Student: What is the target, and where is the site?

Tutor: It is NusB, a bacterial transcription antitermination protein. The site combines several helical stretches with two neighbouring loops.

Student: Here is the target sequence: MRKVGIKSRRKARQLALEVAYRLDLLSEEVNSTCQDVLSREECDNMCREFLTVIITSLEQHIDKIDELIKDSLVNWDFDRLSYIERAIMRIAVAELLGAADVPYKVTLSEAVELAKTYSTPSAAAFINGILDNIVEKLGIKKE

And here is the starting binder, a nanobody: QVQLQESGGGLVQAGGSLRLSCAASGNTDNIFRMGWYRQAPGKEREFVAAISIVGSTGYADSVKGRFTISRDNAKNTVYLQMNSLKPEDTAVYYCASGYESYWGQGTQVTVSS

Co-folded model of the target and the binder:
Amino acid sequence: MRKVGIKSRRKARQLALEVAYRLDLLSEEVNSTCQDVLSREECDNMCREFLTVIITSLEQHIDKIDELIKDSLVNWDFDRLSYIERAIMRIAVAELLGAADVPYKVTLSEAVELAKTYSTPSAAAFINGILDNIVEKLGIKKE
Amino acid sequence: QVQLQESGGGLVQAGGSLRLSCAASGNTDNIFRMGWYRQAPGKEREFVAAISIVGSTGYADSVKGRFTISRDNAKNTVYLQMNSLKPEDTAVYYCASGYESYWGQGTQVTVSS
């Protein structure tokens, strides 16, 4: 299988992070936030399609996504997560549920890179652990 | 545990159509994507199509425009509509779920020239 659209999908994840962050922090409406983000950023057709998959999955399954994250936390309240950490985990889980052709290890690796870029190395390790547990809870066989 | 059962395979002439079904049973609450793979004699198993619970789809280049994947979430069933079939589509078609963690037994599709 060709690795077409890797850069496009990576861009889509960055945009999804901004959308998820703004929905949570600023209580914005999803459609207007997506329109605003897309008006200011280059996003080709593959990027737009993948962004739509992530955001649709996030909206349709937000309760399940938050439940998975909450159930995987140890000694930490869900509402005490930083907005950026919660947003990264939310979009990563949304991708796990909604993407048709992305290996789970790619989803986890991309979430870790977002955490390294927009938060801290300790947040990246924390997020990796939570997502690894969620993968197990989803019944995904690890190699 | 998840059990997958394929059906709908058979013999068809080139240019014809078939519709495959895959019903999932068992612990289906966390089935978020399902797909189809195929294996021709002497070849490795290859990806054909996949669909997620939100309806996002992916297709192999060799089947784009000819095959359509769909799902009925209420029945935990996915379908593969195969049109304009070619002899090179001849293979055992396998249903897969849970990031390829679960596989069906396969259904034979044979396309005669």

How should I read the results?

Tutor: All structures and binding outcomes here are computational predictions, not experimental measurements. Numbering runs sequentially along each chain, without an antibody scheme. Each mutant is made from, and compared with, the incumbent, the best design so far.

Student: What does Y99W do in the binder's CDR3?

Tutor: It ranks far lower. The binder's Tyr99 hydrogen-bonds to the backbone of target Leu96 and rests against Leu96, Tyr104 and Ile140. With tryptophan, no reliable pose emerges. The larger ring, which has no hydroxyl, probably fits this spot poorly.

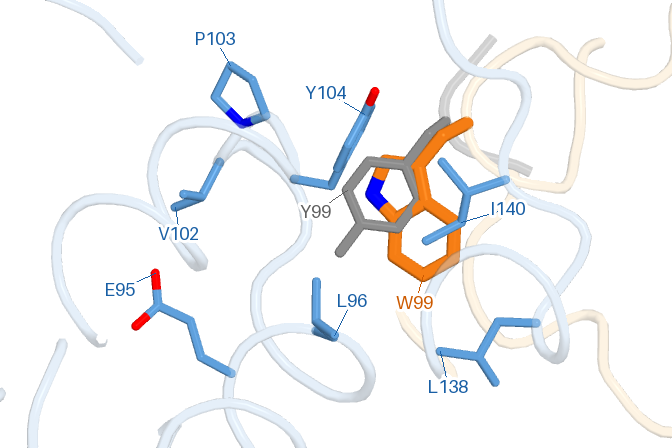
Y99W near target Leu96, Tyr104 and Ile140, with the old side chain gray, the new one orange and target residues blue. Each close-up shows one of several predicted models, with close polar atoms joined by dashes; the text counts only contacts that most of the models share.

Student: And Y99I?

Tutor: That is predicted to diminish binding greatly, and the model cannot settle on a complex. Isoleucine is hydrophobic but short and branched, so it presumably replaces neither the ring's packing nor the hydrogen bond.

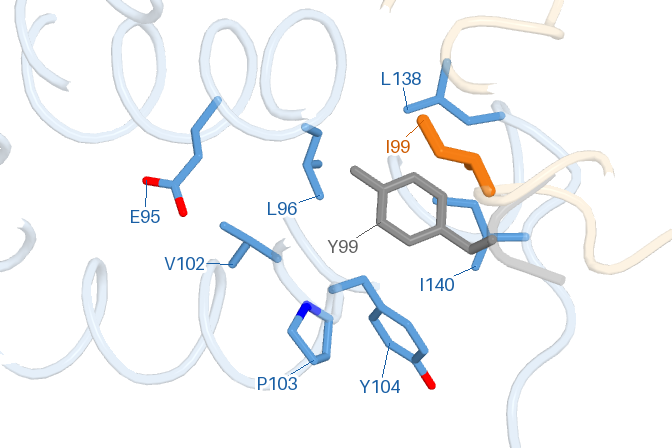
Y99I laid onto the earlier pose, near target Leu96, Tyr104 and Ile140.

Student: How about G58A in CDR2?

Tutor: This mutant is superior by the score and becomes the incumbent. Glycine only grazes target Ala100 and Asp101, whereas alanine sits against Asp101, suggesting that its methyl fills a small gap. Elsewhere, binder Asn30 gains contact with target Leu138, and binder Phe32 with target Lys64.

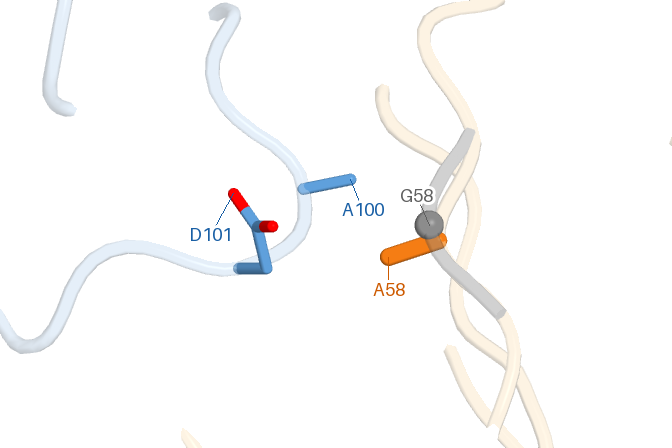
G58A beside target Ala100 and Asp101.

Student: What happens with Y99F, which keeps the ring?

Tutor: It scores far below the incumbent. Phenylalanine still touches target Leu96, Tyr104 and Ile140, but the hydrogen bond to Leu96 disappears and the pose shifts. Only the hydroxyl has been removed, so that group appears to hold the ring in register.

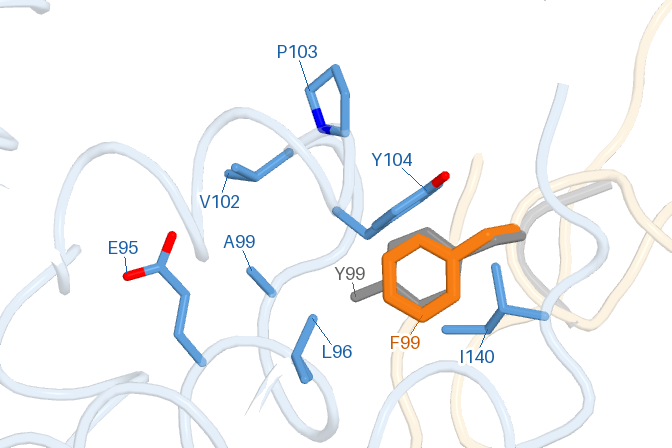
Y99F among target Leu96, Tyr104 and Ile140.

Student: What about D29K in CDR1?

Tutor: It is far inferior by the score, with no dependable pose. Binder Asp29 makes only glancing contact with target Lys64. Reversing its charge could turn attraction into repulsion, though so faint a contact hardly explains so large a drop.

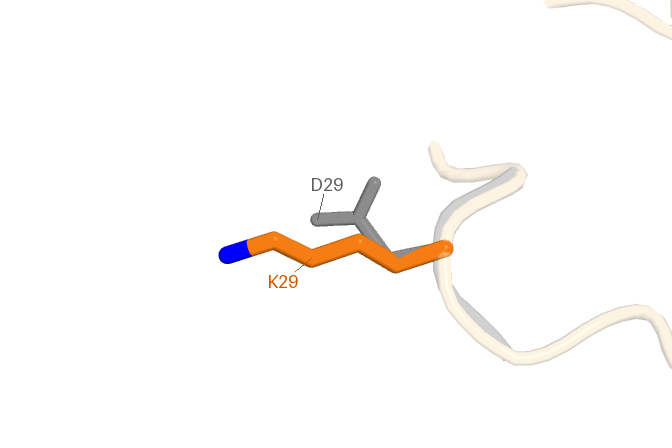
D29K laid onto the earlier pose, with no target residue close enough to draw.

Student: How does S56N fare in CDR2?

Tutor: It is predicted to boost binding, and it joins G58A in the incumbent. Serine touches only target Val53. Asparagine keeps that contact, reaches target Ala100 and hydrogen-bonds to its backbone, while binder Arg33 gains a bond to the backbone of target Ala99. The longer, neutral amide seems well suited to the loop's exposed peptide groups.

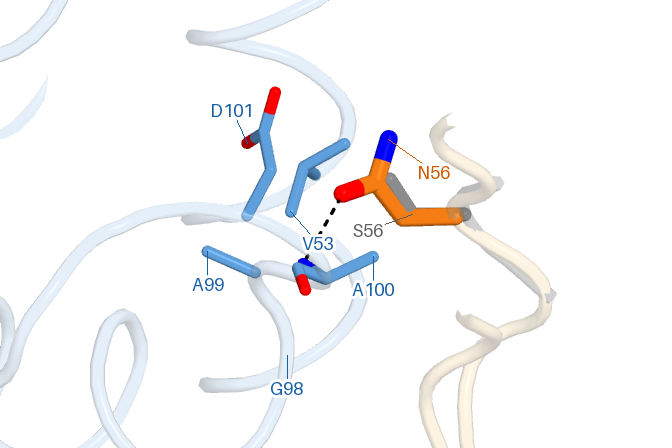
S56N near target Val53, Ala100 and Asp101.

Student: And S52V, also in CDR2?

Tutor: That ranks much lower. Binder Ser52 lies against target Gly98 and hydrogen-bonds to its backbone. With valine, the binder finds no trustworthy placement. Its side chain cannot form that bond, and its branching may crowd the close approach.

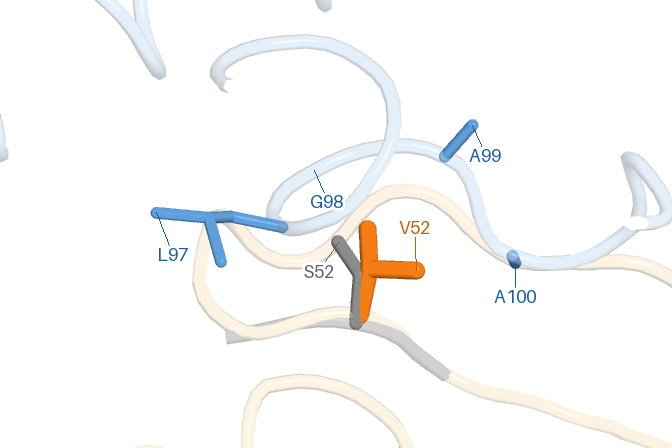
S52V laid onto the earlier pose, near target Gly98 and Ala100.

Student: What does S52K give?

Tutor: A mutant that scores well below the incumbent, again without a credible pose. Lysine can donate hydrogen bonds, but its long, charged side chain probably cannot tuck in where serine meets target Gly98.

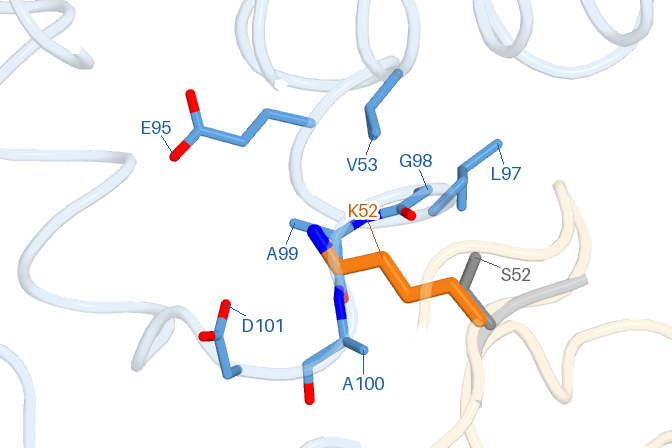
S52K laid onto the earlier pose, near target Gly98, Ala100 and Asp101.

Student: What about I31V in CDR1?

Tutor: It ranks higher, so the incumbent now carries I31V, S56N and G58A. Neither isoleucine nor valine touches the target consistently. Binder Tyr102 gains packing and a backbone hydrogen bond with target Gly139, while binder Asn30 loses its contacts with target Lys64, Lys137 and Leu138. The smaller side chain may let the loops settle differently, but the contacts leave the gain unexplained.

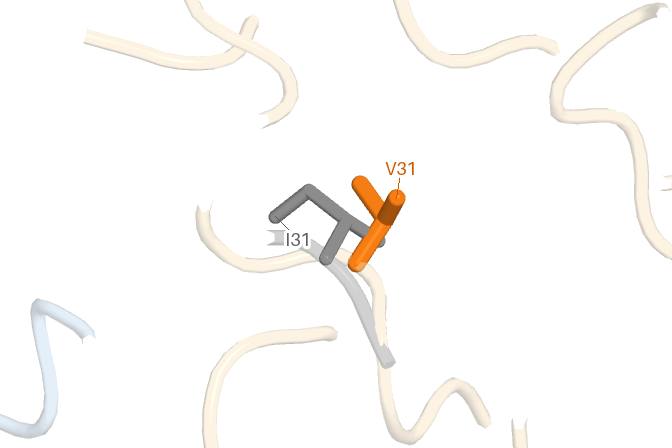
I31V, with no target residue close enough to draw.

Student: How does R33M do in CDR1?

Tutor: It is predicted to diminish binding sharply. Binder Arg33 rests on target Ala100 and hydrogen-bonds to the backbones of Ala99, Ala100 and Val102. The mutant takes a different pose, with methionine against target Tyr21, Leu25 and Leu26. Methionine offers length but no guanidinium group, which is likely what grips the loop.

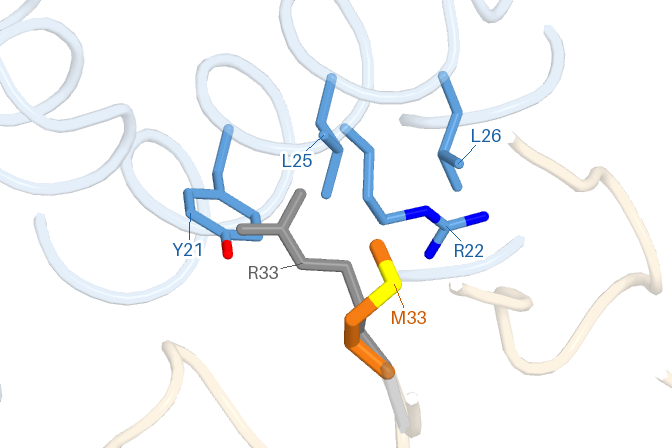
R33M near target Tyr21, Leu25 and Leu26, with the old binder laid onto the new pose.

Student: And R33T?

Tutor: By the score, it is far inferior. The binder again sits differently, with threonine touching target Tyr21. One short hydroxyl apparently cannot replace arginine's reach to several backbone groups.

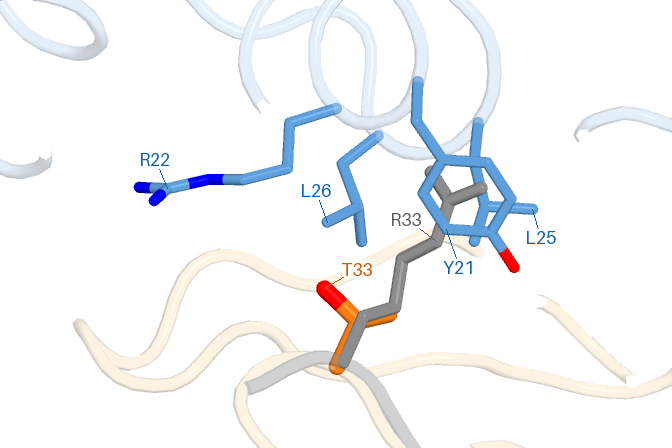
R33T near target Tyr21, with the old binder laid onto the new pose.

Student: What about R33G?

Tutor: It ranks far lower and yields no convincing complex. Glycine removes the side chain that bonds to the target's Ala99 to Val102 loop, supporting the idea that arginine anchors the binder there.

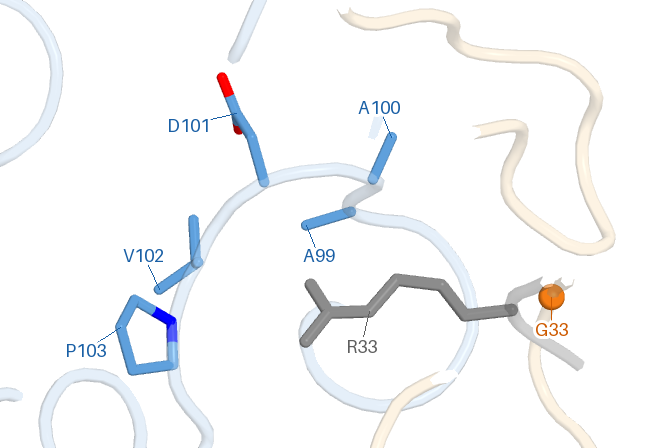
R33G laid onto the earlier pose, near target Ala99, Ala100 and Val102.

Student: How does S52G compare?

Tutor: It scores far below the incumbent. Glycine loses the bond to target Gly98 and merely brushes Gly98 and Ala100. Binder Val54 trades contact with Gly98 for target Val53, and binder Asn56 loses its hold on Ala100. Binder Ser101 gains a bond to target Lys141, evidently too little to compensate. Smallness alone seems insufficient at position 52, where the hydroxyl may also steady its neighbours.

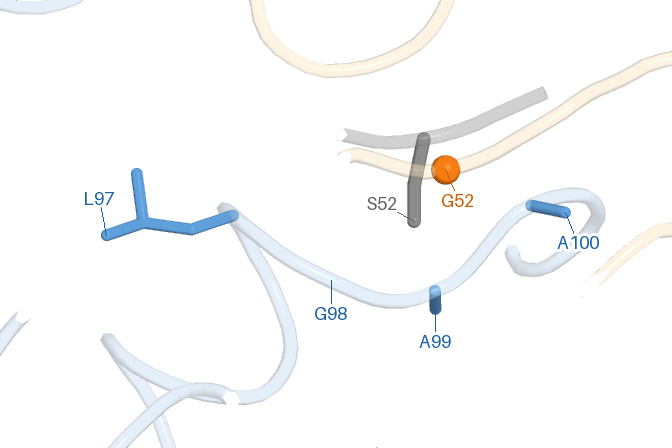
S52G beside target Gly98 and Ala100.

Student: What does S101G do in CDR3?

Tutor: It is inferior by the score. Binder Ser101 lies against target Lys141 and bonds to its backbone, while glycine only skims Gly139 and Lys141. Contacts also reshuffle: binder Tyr99, for example, gains a bond to target Val102 but loses packing on Leu96, and binder Tyr102 loses its bond to target Gly139. Serine probably helps pin CDR3 to this loop.

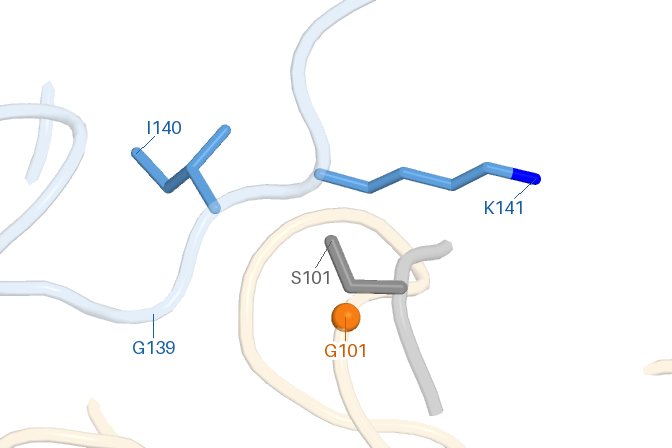
S101G beside target Gly139, Ile140 and Lys141.

Student: And N56D?

Tutor: Predicted binding is greatly diminished. Aspartate keeps asparagine's contacts with target Val53 and Ala100, including the backbone bond, but puts a negative charge near target Asp101. Binder Ala50 also loses contact with Ala100, and binder Ser101 replaces Tyr102 in bonding to target Gly139. Since aspartate and asparagine are so alike in shape, repulsion is the likely cause.

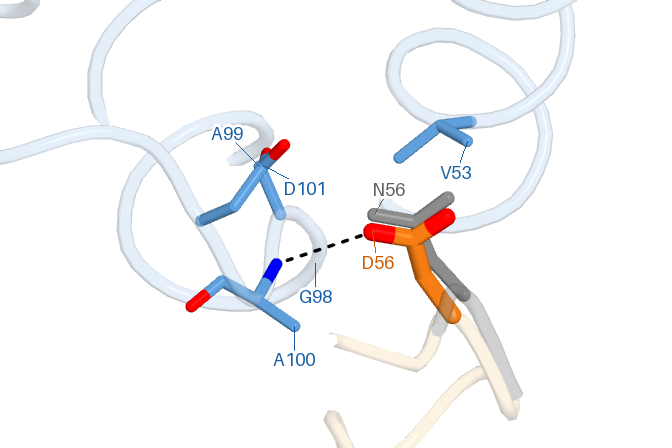
N56D near target Val53, Ala100 and Asp101.

Student: What happens with Y99R?

Tutor: It ranks much lower, and no reliable pose is found. Arginine can hydrogen-bond, but it is flexible and charged, probably a poor match for the largely hydrophobic surface that tyrosine meets at target Leu96, Tyr104 and Ile140.

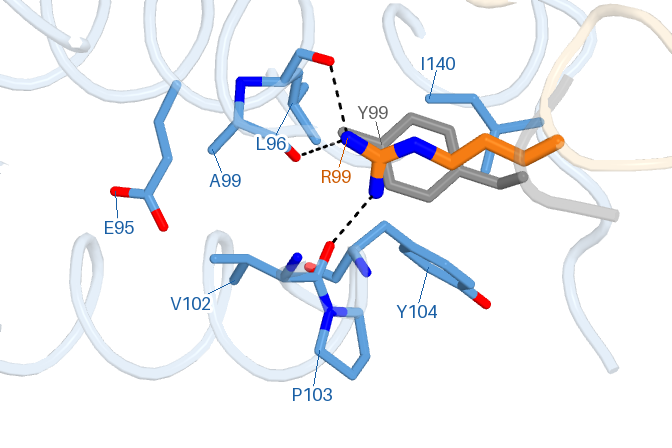
Y99R laid onto the earlier pose, near target Leu96, Tyr104 and Ile140.

Student: Which design comes out best overall?

Tutor: I31V+S56N+G58A, which scores far above the start and has a confidently predicted interface. Its sequence is: QVQLQESGGGLVQAGGSLRLSCAASGNTDNVFRMGWYRQAPGKEREFVAAISIVGNTAYADSVKGRFTISRDNAKNTVYLQMNSLKPEDTAVYYCASGYESYWGQGTQVTVSS

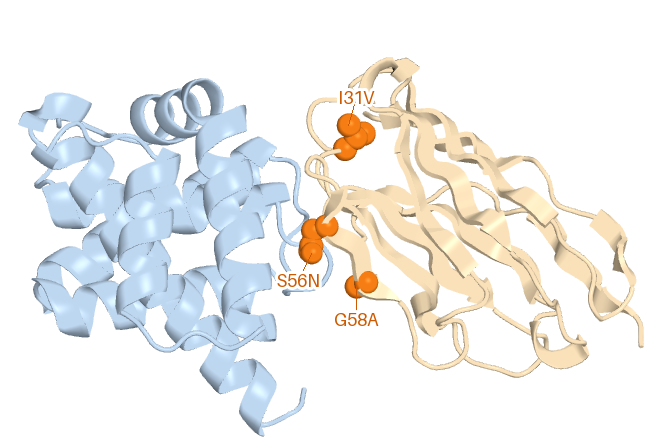
The whole final complex, with the target pale blue, the binder pale orange and the side chains that differ from the start as orange spheres.

Student: So what does this target want from a binder?

Tutor: The predictions favor side chains that hydrogen-bond to its backbone while fitting closely. On the binder, that means arginine at 33 for the target's Ala99 to Val102 loop, serine at 52 for Gly98, and tyrosine at 99, with both ring and hydroxyl, for Leu96. Neutral asparagine at 56 and serine at 101 add bonds to target Ala100 and Lys141.

Around these, binder Phe32 covers target Leu97 and Leu138, binder Ile53 and Val54 meet the helix bearing target Ser57 and His61, and binder Tyr102 holds target Gly139. Alanine is favored at 58, and valine at 31 for less clear reasons.

The predictions argue against removing those hydrogen-bonding groups, adding bulk at 52, placing lysine at 29, or bringing a negative charge close to target Asp101.